Shaping a nanobody against Campylobacter YbeY

The target is YbeY from Campylobacter, an endoribonuclease whose family helps ribosomal RNA mature. The site spans several strands, their neighboring loops and part of a helix, mixing greasy side chains with acidic and other polar ones. The binder is a 119-residue nanobody.

Target sequence: MILCEEEIDISFLEKIASKMSNADVELVFVDEKTMHKINLEQRGIDKSTDVLSFPLEPNFNDLLGSIVINLDEVKTKALEFNHTQDEEIALLFIHAMLHLLGYDHEVDQGQMREKEKELIGFFKLPPSLIIRTQKGE

Starting nanobody: QVQLVESGGGLVQAGGSLRLSCAASGYDGNIFFAGWYRQAPGKERELVAGIFFLLTFKYYADSVKGRFTISRDNAKNTVYLQMNSLKPEDTAVYYCAAVGGQGGGEDYWGQGTQVTVSS

Folding the sequences together gives this model.
């Protein structure tokens, strides 16, 4: 179940989350300035980003952690790549959920990207999201 | 260095109440989540209640919903667990933990405080 206090319709994200895990996850939507502040204060990085994930230890938690999504970046990327904002949110959510579940594309052999591709296909998201993910390498 | 110190544990009869405190010292402001965990003999350590600093949302395990309340006093750098309507199955060592921004998982743990609920 997604723990979210925003009025954004998250019903599609709940379907994605249920496919990926039985555990709960916090979801926060922020603007560019707030994301920059969080990234600086929590990660020591003096710039904004599109999504952050904050995992809890999975062995003894029914709560995976937190996902923070930058809505300003969602709007920009949706226009740039001719996707809906919901499609961009779904991509970022899948990516962040995989990090919470322990995937790390920086040190794996492609397992995270293969899982992203599988989930994009399963939920009938545009195939262009797969191409975008591969190109971001 | 950040140190977490729990207090408030002890022996209590079923139906009673206890209030646990977790005081942080050496804290530099990077914590985004704090939680109370417990471990009963022969069982896995479990998250009982948590508070996210990014939202006002408070997480509770199903076994304690409606009986336990987590709260935070930012001025004292202290997190509390109010435990009401205690049951013998609440008997465990209770740990305070906090998660900061530099790694995965819980970065700081207290030493634990024993809670024993007698029938």

Every structure and binding effect here is computed, and none is measured. Residues are numbered sequentially along each chain, not by an antibody scheme. All changes are in the binder, and target residues are always marked as such. Each step is compared with the baseline, the best design so far.

Problem: True or false: L55->T with G103->Y would boost affinity for the target.

Solution: True, predicted affinity goes up, and both changes enter the baseline. In CDR2, L55 rests against target E26 and V28; threonine still touches V28 and hydrogen-bonds to E26, a natural job for a hydroxyl. In CDR3, G103 has no steady partner, whereas tyrosine meets target R43 and forms a backbone hydrogen bond with target Q42. Elsewhere, F33 gains target L63 and L54 loses target I38. Either change could be responsible.

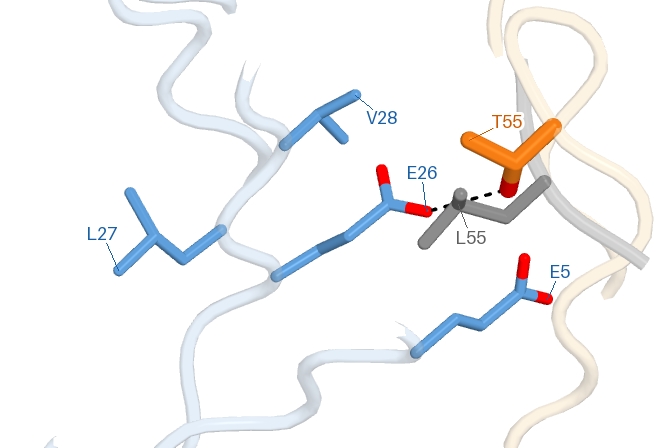
L55->T beside target E26 and V28, with the old side chain gray, the new one orange and target residues blue. In every panel, a dashed line is a polar contact in that particular model; the text follows the consensus of the predictions, so the two can differ.

Problem: F33->L would impair recognition of the target. True?

Solution: True, predicted recognition is badly impaired. F33 in CDR1 lies against target L56 and L63, and with leucine no reliable binding pose emerges. Being greasy is apparently not enough; the ring's shape probably matters.

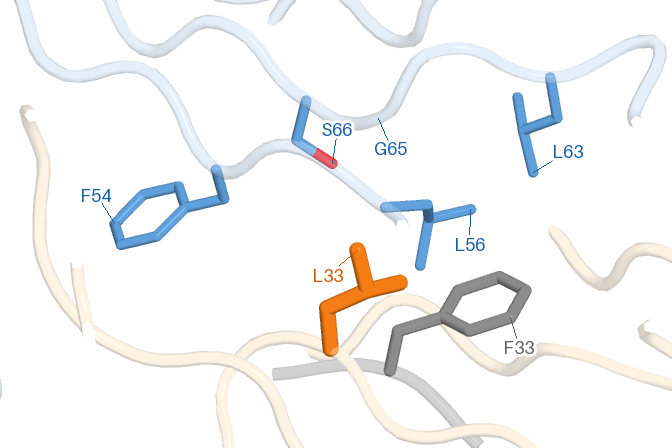
F33->L near target L56 and L63.

Problem: Does the variant with F57->I and D107->E outperform the baseline?

Solution: Yes, it is predicted to bind better, and both changes carry forward. In CDR2, isoleucine keeps phenylalanine's contacts with target L3 and E5 and adds target E26. In CDR3, E107 sits near the like-charged target E57, just as D107 does. F52 also picks up target G65 and S66, and L54 regains target I38. A snugger CDR2 is a plausible reason, though neither change is tested alone.

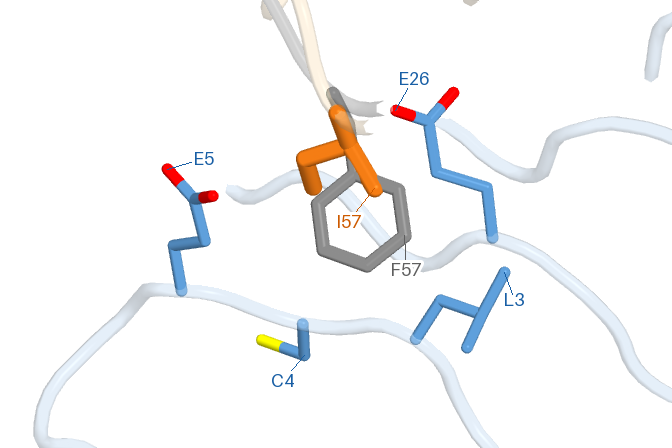
F57->I beside target L3, E5 and E26.

Problem: Is I31->L with F33->M neutral for binding?

Solution: No, it is highly detrimental in the prediction, which cannot place the binder with confidence. I31 in CDR1 only grazes target Q42, so suspicion falls on losing the F33 ring from target L56 and L63.

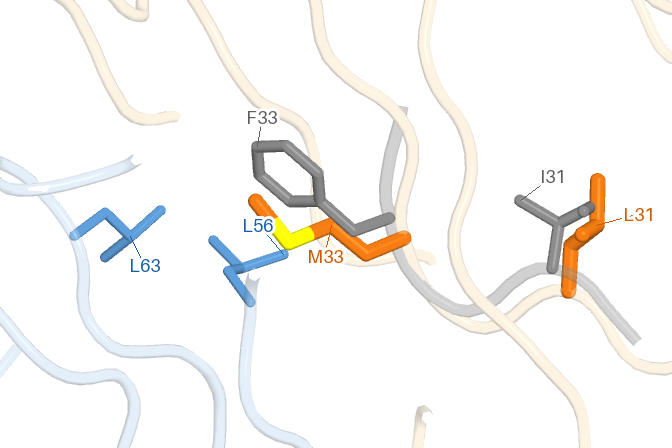
F33->M and I31->L with target L56 and L63.

Problem: True or false: F52->Y with Y59->H would raise affinity.

Solution: False; predicted affinity drops sharply, with no dependable pose. Both changes alter well-connected CDR2 rings: F52 covers target E26, L63, G65 and S66, while Y59 covers target L3, D24 and L63. This step cannot separate their effects.

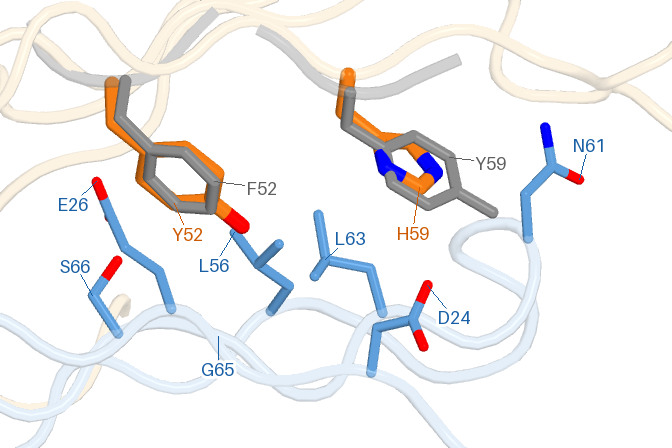
F52->Y and Y59->H among target D24, E26, L63 and S66.

Problem: F52->Y with V99->I would impair recognition. True?

Solution: True, modelled recognition suffers greatly and the pose is again uncertain. V99 in CDR3 touches target L56, where an extra carbon might crowd things, but F52->Y is the change shared with the previous step.

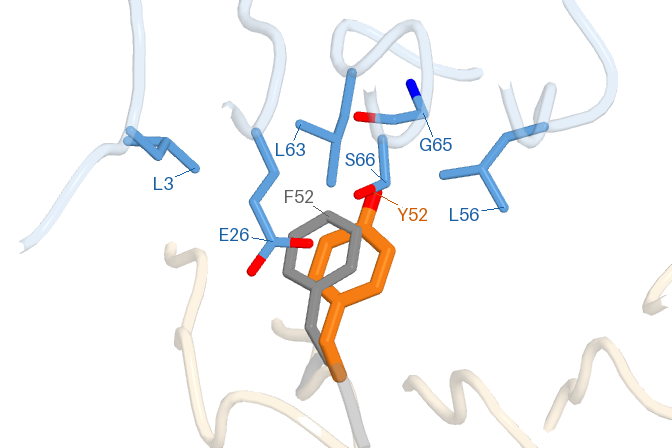
F52->Y laid onto the baseline's pose, near target E26, L63, G65 and S66.

Problem: Does F33->I with G101->V beat the baseline at binding?

Solution: No, it is predicted to fall far short, without a convincing pose. G101 in CDR3 just brushes target Q42, and valine may restrict its backbone. Isoleucine is also another aliphatic stand-in for the F33 ring against target L56 and L63.

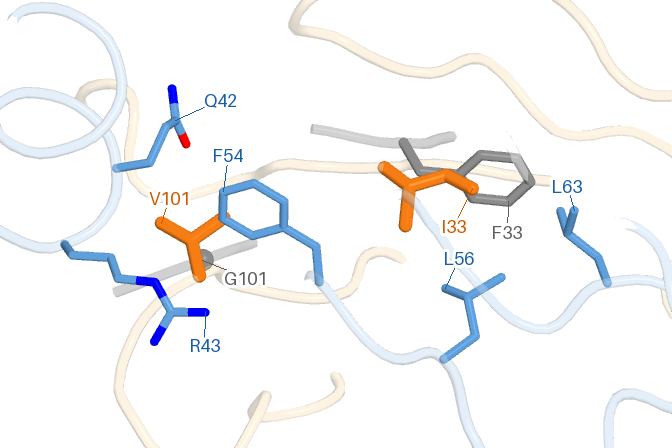
F33->I and G101->V with target Q42, L56 and L63.

Problem: Is F32->N with F52->M a neutral pair?

Solution: No, the computed effect is very harmful, leaving no trustworthy pose. F32 in CDR1 nestles against target F54 and L56, a greasy surface ill suited to small, polar asparagine. Methionine removes the F52 ring too, so the cause may be shared.

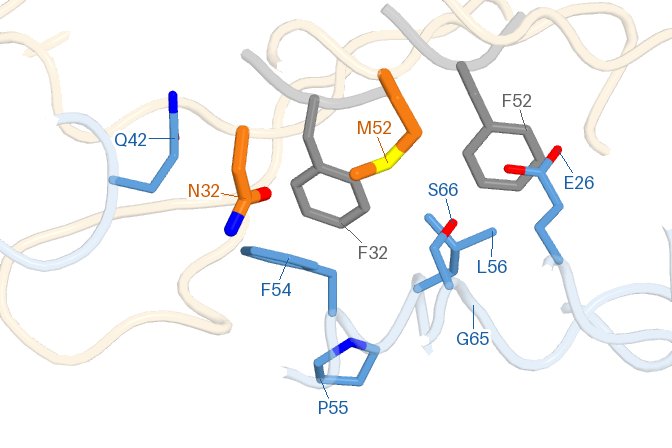
F52->M and F32->N with target E26, F54, L56 and S66.

Problem: True or false: F52->G with Y103->N would strengthen binding.

Solution: False; predicted binding is far weaker, and the binder finds no settled position. Y103 touches target Q42 and R43 only lightly in this baseline. The likelier cause is glycine leaving a hole where F52 meets target L63 and its neighbors.

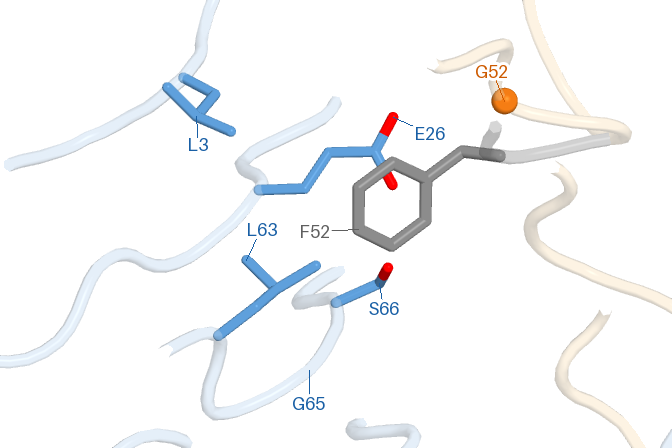
F52->G near target E26, L63, G65 and S66.

Problem: F52->W with G101->L would hurt recognition. True?

Solution: True, it is expected to hurt severely, and the pose is unresolved. Tryptophan may be too large for the space beside target G65 and S66, though leucine also adds bulk near target Q42.

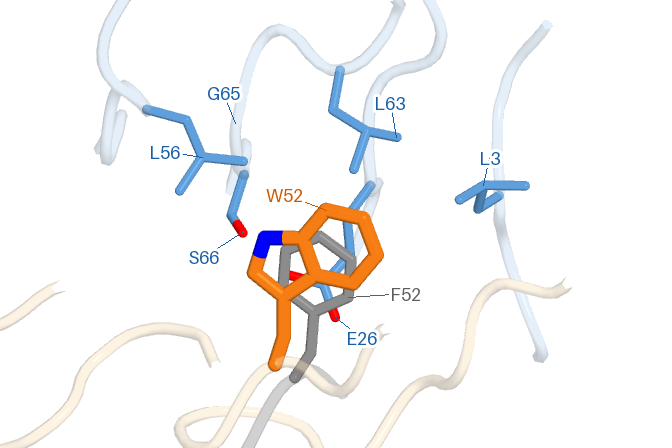
F52->W near target E26, L63, G65 and S66.

Problem: Does T55->Y with Y59->H outperform the baseline?

Solution: No, it underperforms in the prediction. Y55 reaches target V28, V30 and I38 but gives up threonine's hydrogen bond to target E26. H59 keeps tyrosine's partners and adds a hydrogen bond to target D24, while F52 gains target L56. The new contacts apparently do not make up for the lost bond or the smaller ring at 59.

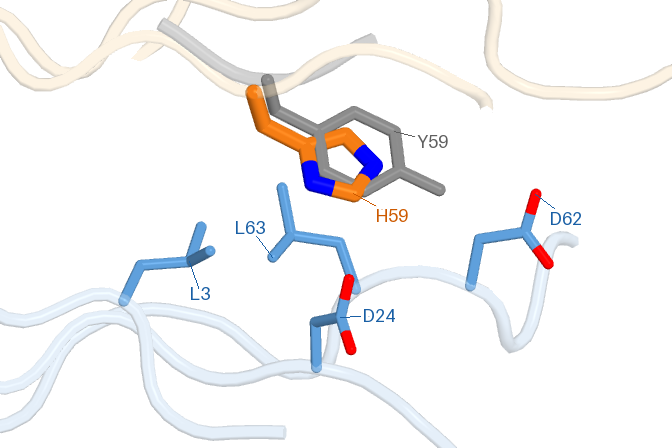
Y59->H beside target L3, D24 and L63.

Problem: Is T55->K with Y59->I neutral as far as binding goes?

Solution: No, it is predicted to be strongly detrimental. Lysine trades the hydrogen bond to target E26 for a salt bridge with target E6. Isoleucine keeps target L3 and L63 but loses target D24. Although N30 gains target Q42 and L54 gains target V28, F52 slips off target G65 and S66, suggesting a poorer CDR2 fit.

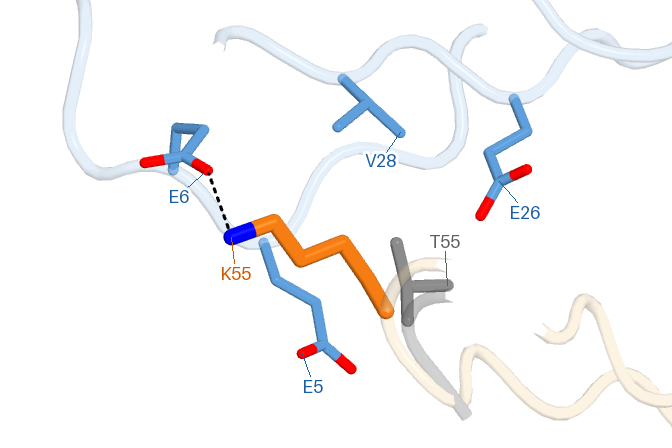
T55->K beside target E6, E26 and V28.

Problem: True or false: F32->K with Y59->P would boost affinity.

Solution: False; computed affinity falls steeply, and no credible pose remains. Lysine brings a charge to the spot facing target F54 and L56. Proline removes the ring over target L3, D24 and L63 and may distort the binder's backbone. Either could be enough.

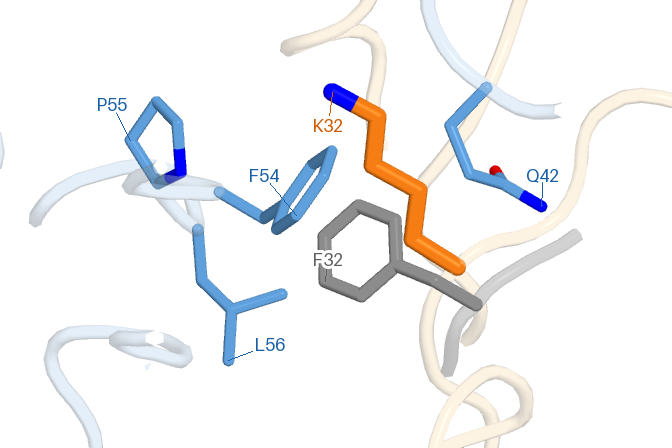
F32->K near target F54 and L56.

Problem: F32->L with F52->H would impair recognition. True?

Solution: True, predicted recognition is far poorer, with the pose in doubt. Leucine offers target F54 no aromatic partner, and histidine presents a smaller, more polar ring to target L63. Their effects cannot be told apart.

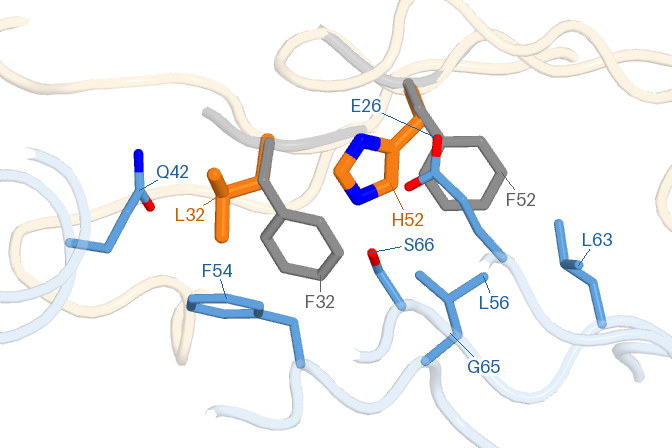
F52->H and F32->L laid onto the baseline's pose, with target E26, F54, L56 and L63.

Problem: Does Y59->L with G101->P bind better than the baseline?

Solution: No, it is modelled as much worse. Proline, like glycine, only skims target Q42. Leucine holds target L3 and L63 but misses target D24. F32 gains target S66, and target F60 swaps binder R45 for E107. F52 loses target G65 and S66, as it does in the variant with I59, hinting that a ring at 59 helps seat it.

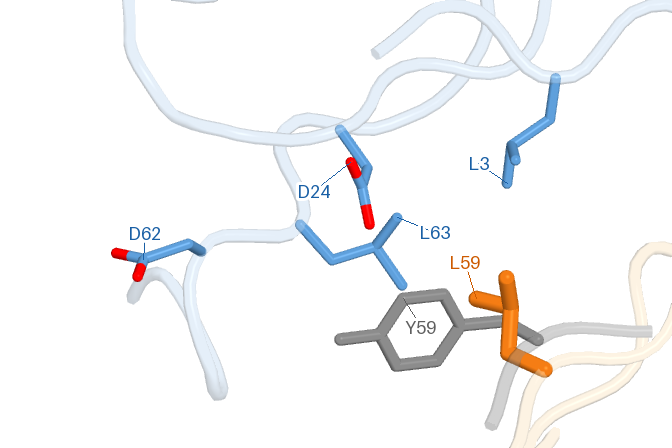
Y59->L beside target L3, D24 and L63.

Problem: Is F52->M with Y59->R neutral for binding?

Solution: No, it is predicted to be very damaging and yields no firm pose. Arginine could in principle pair with target D24, but the variant removes two rings that flank target L63, probably too much to lose.

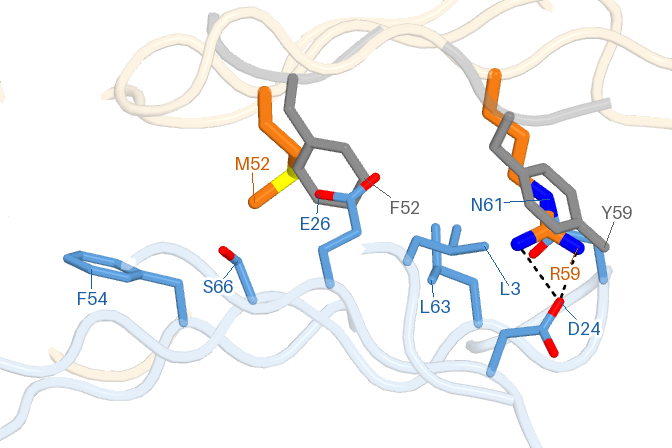
F52->M and Y59->R among target L3, D24, E26 and L63.

Problem: True or false: F52->Y alone would raise affinity.

Solution: False; predicted affinity plunges, and the binder cannot be reliably placed. One added hydroxyl is enough, so it could also account for both earlier pairs containing F52->Y. The space against target E26, L63, G65 and S66 seems to leave it no room or no suitable partner.

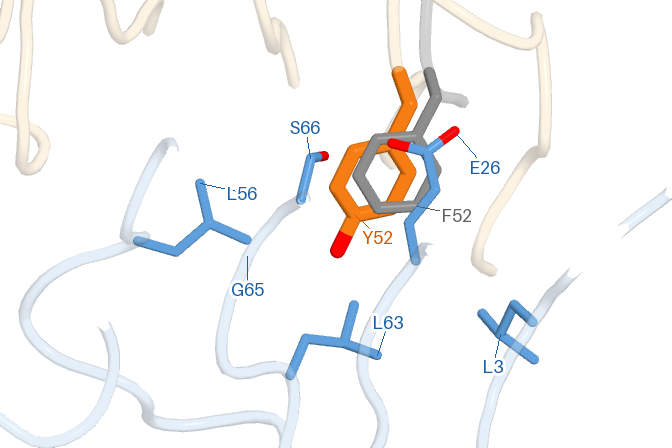
F52->Y near target E26, L63, G65 and S66.

Problem: Q102->G would impair recognition of the target. True?

Solution: Not true; predicted recognition improves, and the change is kept. Q102 in CDR3 makes only glancing contact with target Q42, whereas glycine forms a backbone-to-backbone hydrogen bond with it. The backbone of G101 now bonds to target Q42 and R43, and F32 gains target S66. Glycine's flexibility probably lets the loop settle against the helix.

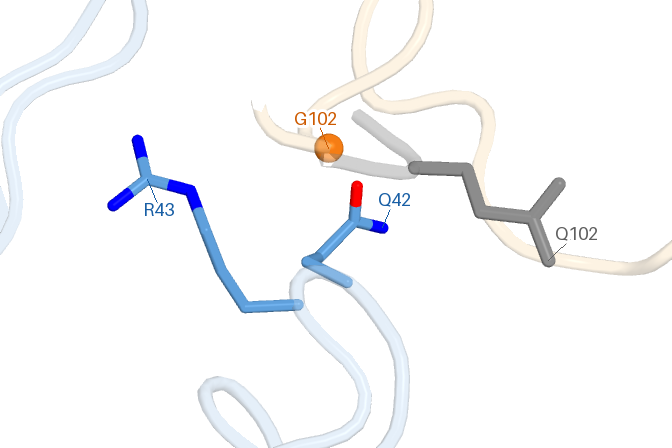
Q102->G beside target Q42 and R43.

The best design carries L55->T, F57->I, Q102->G, G103->Y and D107->E. It is predicted to bind far better than the starting nanobody, with a confidently modelled interface.

Final nanobody: QVQLVESGGGLVQAGGSLRLSCAASGYDGNIFFAGWYRQAPGKERELVAGIFFLTTIKYYADSVKGRFTISRDNAKNTVYLQMNSLKPEDTAVYYCAAVGGGYGGEEYWGQGTQVTVSS

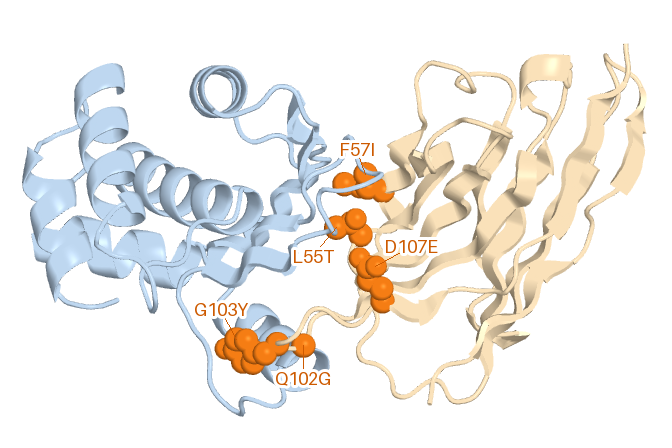
The final complex, with the target pale blue, the binder pale orange and side chains that differ from the start as orange spheres.

So what does this target want? The predictions favor aromatic rings over the patch formed by target F54, L56 and L63. The evidence is clearest for binder F33 and F52, where even a conservative single change costs the pose. F32 and Y59 also look worth keeping, though they are only changed in pairs.

Around that core, the predictions favor a small hydrogen-bonding threonine at 55 for target E26, isoleucine at 57 against target L3 and E5, and glycines at 101 and 102 whose backbones can reach the helix at target Q42 and R43. Y103 rests on target R43 and I45, while framework residues Y37, R45 and L47 hold the loop around target F60. The separate contributions of T55, I57, Y103 and E107 remain unknown, and E107 still sits near a like charge.

The predictions argue against aliphatic substitutes for the core rings, any of the tested replacements for F52, long or bulky side chains at 55, and giving up glycine at 101, although the last two rest on paired changes. A new salt bridge or hydrogen bond does not by itself make a better predicted binder.